# Changing a nanobody against an excisionase-family protein

The target is a DNA binding domain-containing protein of the excisionase family, from Aurantimonadaceae.

Target sequence: MRSESVSRGALTVDEFCAWASIGRSKFYNEVNAGRLLVRKLGRKSVVTMTDAQAWLDSLPVLETREAA

Starting nanobody sequence: DVQLVESGGGLVQPGGSLRLSCAASGFTSDIHHESWFRQAPGKEREFIGAIDIRDGKTYYADSEKGRFTISRDNSKNTLYLQMNSLRPEDTAVYYCAALGPSKEDPGALRMYWGQGTLVTVSS

Folding the sequences together gives this model.
């Protein structure tokens, strides 16, 4: 069993959606909003693990919110 | 850049069928995915399904019950949505969208949207 900080590669769209626990609707909405970076890898659309983690880290947290 | 134009919307009776088209133009050789969405008045835009253009594999929203079929004619750069057994709640503006590169950042993919075509399902 391993947990590595940077050794993971990239996810296809289907793999990313499964990994992130989102559906295709949310995926396309996040790309449209510019929050999720999708890269061209030849003929494939991928989300690198770096970009996937950045997206995950940027998700809003429910709290007693006040705008800064 | 990519331009998308939907057509084929209109008035249809419950139980009827309608085929929507989405013609793509511009830098279409690098489009990776095309998809259909819809938005009823006062509701959020809803994903219907998508197609990966290179292998033809289709993906449908979990809520889709098999009444709608996505297809594409690659020689015409045209995406289709075949809608059968239409119901009044299918009334919405239907949008096509594409995932493709832009000229400014060809290594990244962005969403392109059409202006939509209205489908009204009513007696």
């Amino acid at each position: 069993m391993r947990s590595e900080s940077v050794s993971r590669g990239a996810l296809t769209v289907d793999e990313f959606c499964a990994w992130a626990s989102i559906g295709r609707s949310k995926f396309y909405n996040e790309v449209n909003a510019g929050r999720l970076l999708v890269r061209k890898l030849g003929r494939k659309s991928v989300v690198t693990m770096t970009d996937a983690q950045a997206w995950l880290d940027s998700l809003p947290v429910l709290e007693t919110r006040e705008a800064a | 850049d990519v331009q998308l134009v939907e057509s084929g919307g209109g008035l249809v009776q419950p139980g009827g069928s309608l085929r929507l088209s989405c013609a793509a133009s511009g830098f279409t050789s690098d489009i990776h995915h095309e998809s259909w969405f819809r938005q009823a008045p006062g509701k959020e835009r809803e994903f219907i399904g998508a197609i990966d253009i290179r292998d033809g594999k289709t993906y449908y929203a979990d809520s889709e019950k098999g009444r709608f079929t996505i297809s594409r004619d690659n020689s015409k750069n045209t995406l289709y949505l075949q809608m059968n057994s239409l119901r009044p709640e299918d009334t919405a503006v239907y949008y096509c969208a594409a995932l493709g590169p832009s000229k400014e950042d060809p290594g990244a993919l962005r969403m392109y949207w059409g202006q939509g075509t209205l489908v009204t399902v009513s007696s």

Every structure and binding effect described here is computed, and none has been measured.

## Step 1: p.Leu99Asn

With p.Leu99Asn in CDR3 (residues are numbered sequentially along each chain), the nanobody ranks far lower than the starting design. Leu99 only grazes the target's Val31, Val38 and Ser45, yet with asparagine there the complex cannot be modelled reliably. A polar amide may be a poor neighbour for the two valines, or the leucine may help support its own loop. The starting design remains the running best.

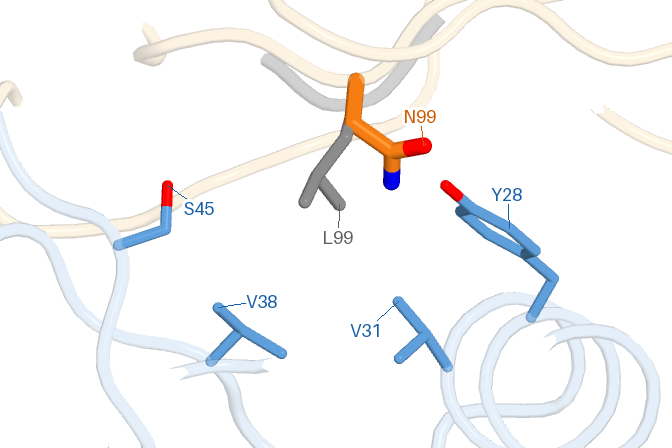
The p.Leu99Asn change, with the old side chain in gray, the new one in orange, and target residues Tyr28, Val31, Val38 and Ser45 in blue. Only one of the repeated predictions is pictured each time, with dashes for its possible hydrogen bonds; the text goes by what most predictions agree on, which may be fewer bonds.

## Step 2: p.His33Ile

Predicted affinity is lower after p.His33Ile in CDR1, so the change is dropped. His33 rests against the target's Val13 and hydrogen-bonds to its Arg24 and Tyr28. An isoleucine side chain can make neither bond, which may explain the loss, although the variant's placement is too uncertain to say what it touches.

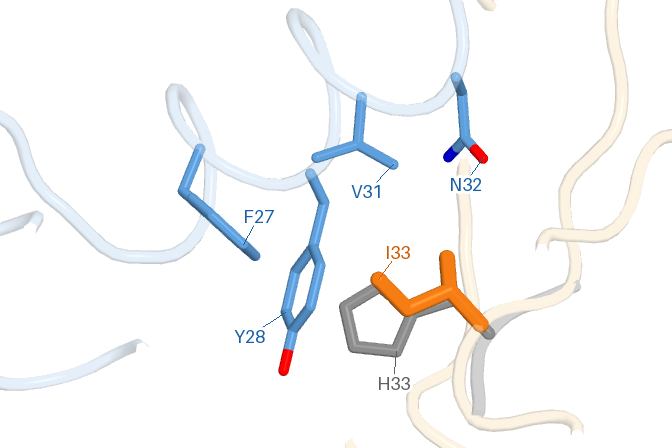
The p.His33Ile change, with the old binder laid onto the new pose beside target residues Phe27, Tyr28, Val31 and Asn32.

## Step 3: p.His33Glu

The p.His33Glu variant ranks about level with the running best. Glutamate gives up the contact with target Val13, but keeps the hydrogen bond to Tyr28 and forms a salt bridge with Arg24. This suggests that polar bonding matters more here than the histidine ring itself. With no gain, His33 stays.

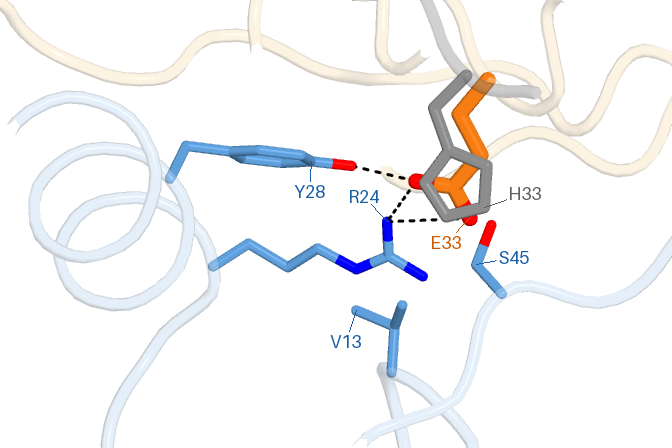
The p.His33Glu change among target residues Val13, Arg24, Tyr28 and Ser45.

## Step 4: p.Leu109Val

In CDR3, p.Leu109Val lowers predicted affinity. Leu109 makes a main-chain hydrogen bond with the backbone of target Val38 and lies against Val38, Arg39, Lys40 and Ser45. Valine is shorter and branches closer to the backbone, so it may cover this patch less well. No dependable pose is available to check that idea, and leucine is retained.

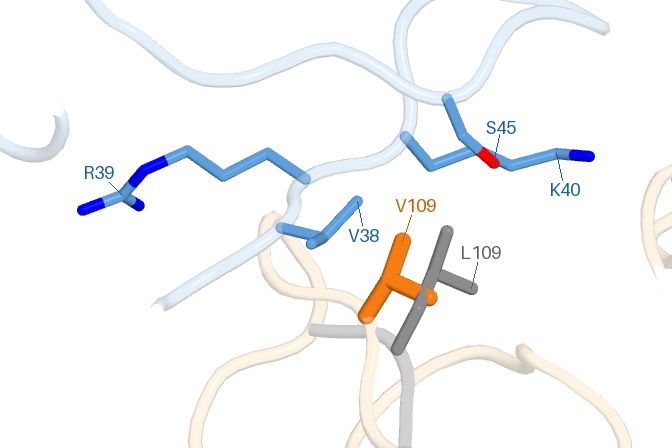
The p.Leu109Val change beside target residues Val38, Arg39, Lys40 and Ser45.

## Step 5: p.Ala108Leu

The design carrying p.Ala108Leu in CDR3 ranks higher. Alanine's methyl group scarcely reaches the target's Leu37, Val38 and Arg39, whereas leucine settles against Leu37 and Arg39. The longer side chain probably buries more nonpolar surface, which both a leucine and the carbon stem of an arginine can offer. This variant becomes the running best.

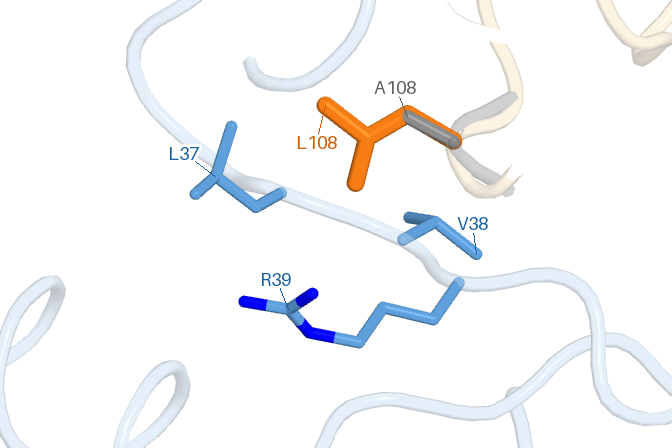
The p.Ala108Leu change next to target residues Leu37, Val38 and Arg39.

## Step 6: p.Arg110Ser

Against the new running best, p.Arg110Ser ranks lower. Arg110, in CDR3, only brushes target Val31, and serine makes no lasting contact with the target. So faint a contact does not readily explain the result; the arginine may instead help shape the loop. It is left in place.

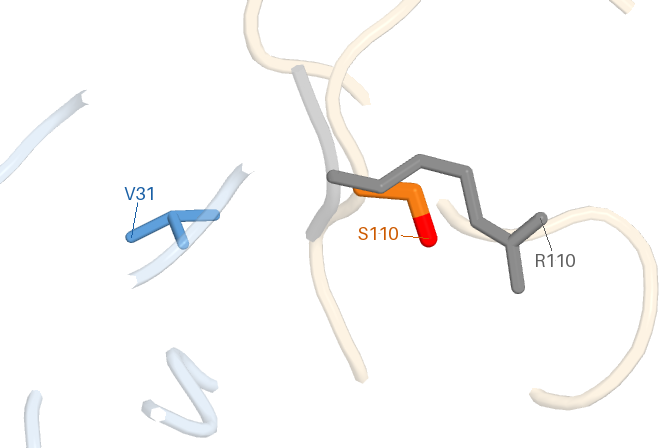
The p.Arg110Ser change with target residue Val31.

## Step 7: p.His33Ile

Made on the design that now carries Leu108, p.His33Ile gives far lower predicted affinity. Here His33 touches target Val13 and hydrogen-bonds to Tyr28, while the isoleucine variant again has no reliable placement. Isoleucine might suit a valine neighbour, but that apparently cannot make up for removing the polar group. The running best keeps His33.

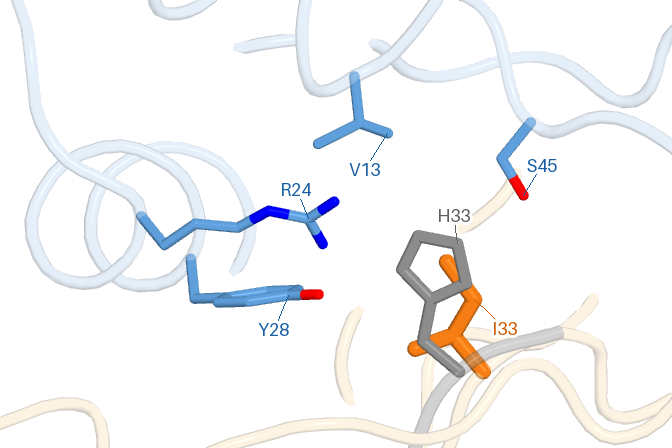
The p.His33Ile change among target residues Val13, Arg24, Tyr28 and Ser45.

## Step 8: p.Arg110Tyr

The p.Arg110Tyr change ranks far lower and is set aside. Arginine's glancing contact with target Val31 disappears, and tyrosine finds no consistent partner on the target. Since both a small and a large neutral residue do worse, arginine's charge or flexibility may matter, but the contacts leave the cause open.

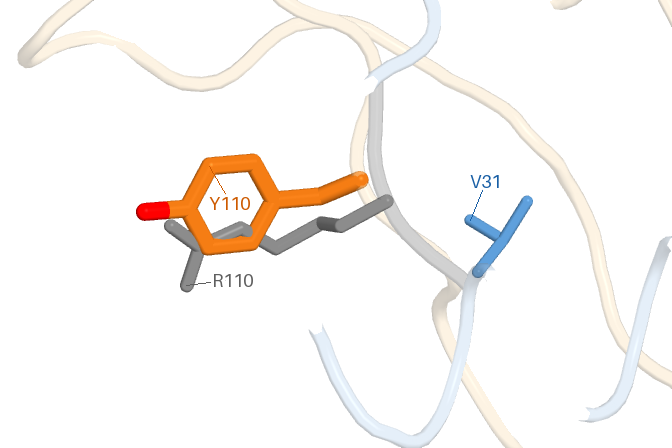
The p.Arg110Tyr change with target residue Val31.

## Step 9: p.Asp30Tyr

Predicted affinity falls with p.Asp30Tyr in CDR1. Asp30 forms a salt bridge with target Lys40, which the uncharged tyrosine merely skims. The binder's His32 also loses its packing against that lysine. The aromatic ring seems a poor exchange for the charge pair and the neighbouring contact, and Asp30 stays.

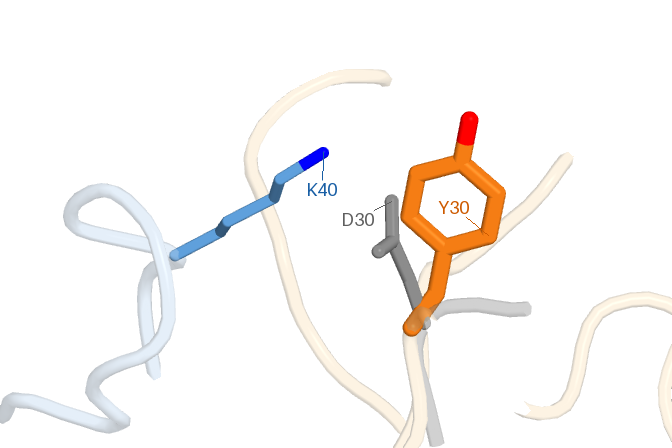
The p.Asp30Tyr change beside target residue Lys40.

## Step 10: p.Arg54Ser

With p.Arg54Ser in CDR2, predicted affinity is higher. Arg54 lies against target Arg43, bringing two positive side chains together, while the small, neutral serine makes only light contact in this model. Elsewhere, the binder's Tyr59 gains a hydrogen bond to target Arg24. Relief of charge repulsion is a plausible cause, perhaps helped by that bond. Ser54 joins Leu108 in the running best.

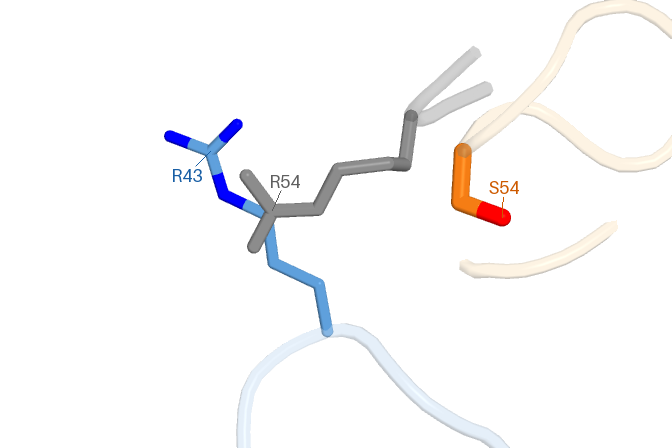
The p.Arg54Ser change next to target residue Arg43.

## Step 11: p.Leu109Phe

The p.Leu109Phe variant ranks far below the running best. Phenylalanine preserves the backbone hydrogen bond to target Val38 and still meets Val38, Lys40 and Ser45. However, packing against Arg39 is lost, as is that of the binder's His32 against target Lys40. Taken with the valine result, this suggests a site that selects for leucine's shape as well as its hydrophobicity. Leu109 is kept.

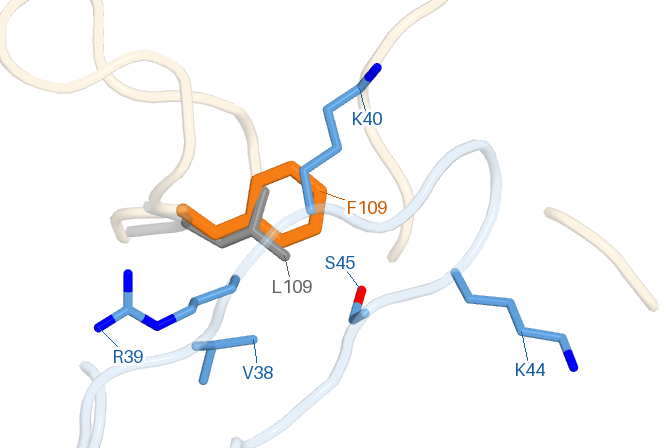
The p.Leu109Phe change among target residues Val38, Arg39, Lys40, Lys44 and Ser45.

## Step 12: p.Pro101Asp

Predicted affinity is essentially unchanged by p.Pro101Asp in CDR3. Proline sits against target Lys40, and aspartate keeps that contact while adding a salt bridge. The new charge pair may be offset by the cost of shedding water or by the loss of proline's rigidity. An extra interaction need not be a net gain, and this change is not carried forward.

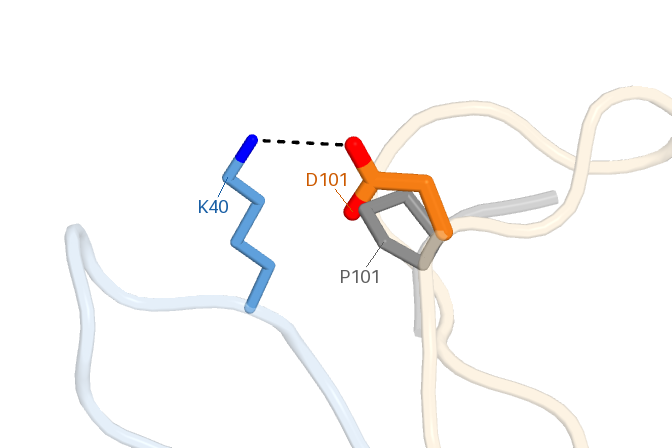
The p.Pro101Asp change beside target residue Lys40.

## Step 13: p.Gly100Ala

After p.Gly100Ala, also in CDR3, the design ranks higher. Neither glycine nor alanine stays in touch with the target, so direct contacts do not account for this. Alanine allows fewer backbone conformations and may steady the loop in a useful shape. The running best now carries Ser54, Ala100 and Leu108.

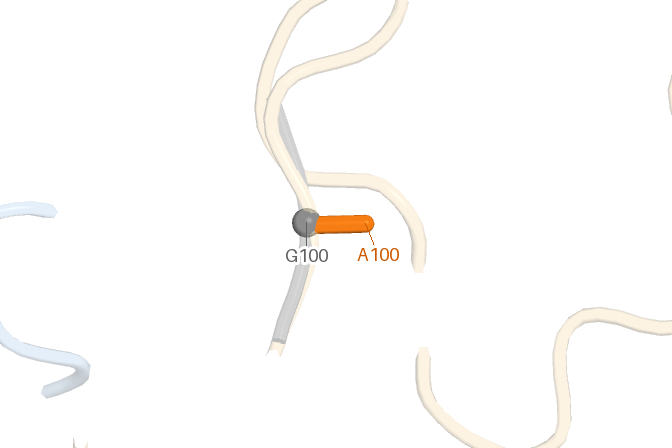
The p.Gly100Ala change, with no target residue near enough to be drawn.

## Step 14: p.Leu99Asn

On this updated background, p.Leu99Asn again gives far lower predicted affinity. Leucine lightly touches target Val31 and Ser45, whereas asparagine hydrogen-bonds to target Asn32.

Other contacts shift too. The binder's His33 loses its packing against target Val13 and its hydrogen bond to Arg24, and engages Ser45 instead. Framework residue Phe37 trades target Tyr28 for Asn32. The nanobody appears to sit differently, which suggests that Leu99 helps position the wider interface. The leucine remains.

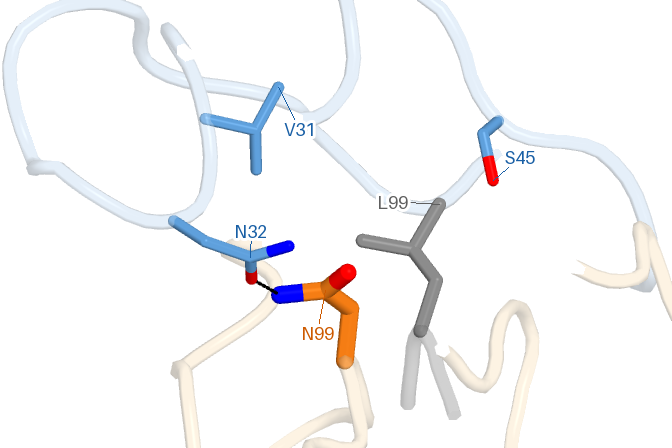
The p.Leu99Asn change near target residues Val31, Asn32 and Ser45.

## Step 15: p.Ile53Tyr

The ranking stays about the same with p.Ile53Tyr in CDR2. Neither side chain makes a persistent contact with the target, so the larger ring appears to be tolerated without adding anything. The running best retains Ile53.

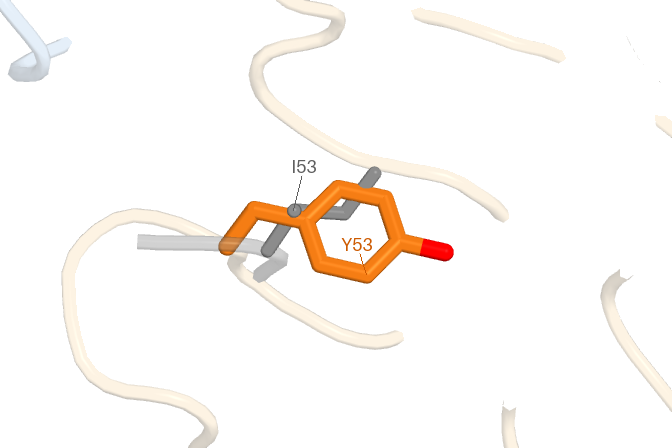
The p.Ile53Tyr change, with no target residue close enough to show.

## Step 16: p.His33Phe

For p.His33Phe, predicted affinity is far lower. In the running best, His33 nestles against target Val13 and Tyr28 and hydrogen-bonds to Arg24 and Tyr28. Phenylalanine contacts Val13 and Arg24 but makes neither bond, and a new salt bridge from the binder's Asp30 to target Arg43 does not compensate.

Glutamate holds level at this position while isoleucine and phenylalanine both lose ground, so hydrogen bonding is the likeliest requirement. His33 is kept.

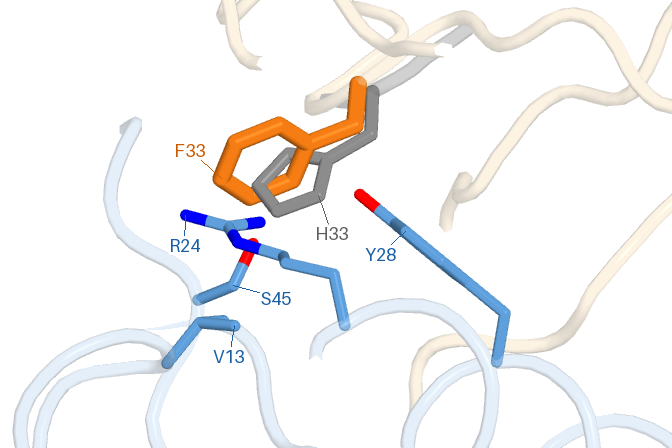
The p.His33Phe change among target residues Val13, Arg24, Tyr28 and Ser45.

## The final design

The best design overall carries p.Arg54Ser + p.Gly100Ala + p.Ala108Leu. It ranks far higher than the starting nanobody, and its interface is predicted with confidence.

Final sequence: DVQLVESGGGLVQPGGSLRLSCAASGFTSDIHHESWFRQAPGKEREFIGAIDISDGKTYYADSEKGRFTISRDNSKNTLYLQMNSLRPEDTAVYYCAALAPSKEDPGLLRMYWGQGTLVTVSS

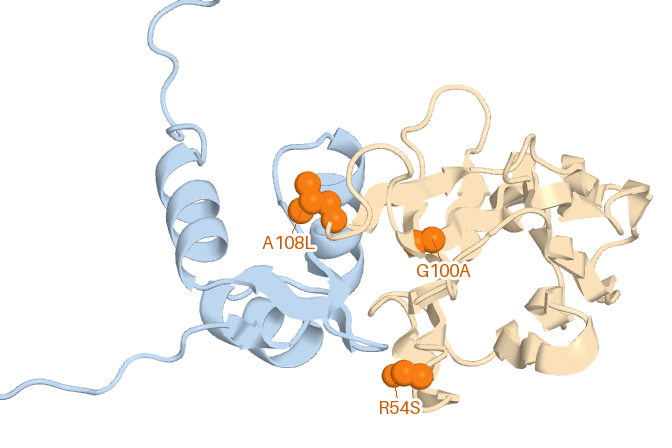
The whole final complex, with the target in pale blue, the binder in pale orange, and the side chains that differ from the start as orange spheres.

## What this target wants from a binder

Along the target's stretch from Leu37 to Ser45, the predictions favor backbone pairing supported by well-fitted aliphatic side chains. The binder's Gly107 and Leu109 hydrogen-bond to the main chain of target Lys40 and Val38, respectively. Leucine is preferred to valine or phenylalanine at binder position 109, and to alanine at 108, where it rests on target Arg39.

The same stretch is rich in positive charge, and the models favor acidic or neutral polar partners for it. Aspartate outranks tyrosine at binder position 30, although its salt bridge with Lys40 is not a steady feature of the final model. Serine outranks arginine at 54, and in the final complex it contacts target Arg43 and makes a backbone hydrogen bond to it. The binder's His32 lies against target Lys40 and Arg43, bonding to Ser45 and the Arg43 backbone.

On the target's helices, the predictions favor a hydrogen-bonding residue at binder position 33, either histidine or glutamate, facing Arg24 and Tyr28. The binder's Phe37, Phe47, Ala50 and Met111 gather around target Tyr28, while Tyr59 bonds to target Asp14 and Arg24, and Trp113 to target Asn32. These six residues, like His32 and Gly107, are never varied, so their importance is inferred from the structure alone.

Within CDR3, the predictions also favor Leu99, Ala100 and Arg110, even though they have little or no contact with the target. They weigh against asparagine at binder position 99, serine or tyrosine at 110, a purely hydrophobic side chain at 33, and a positive charge facing target Arg43.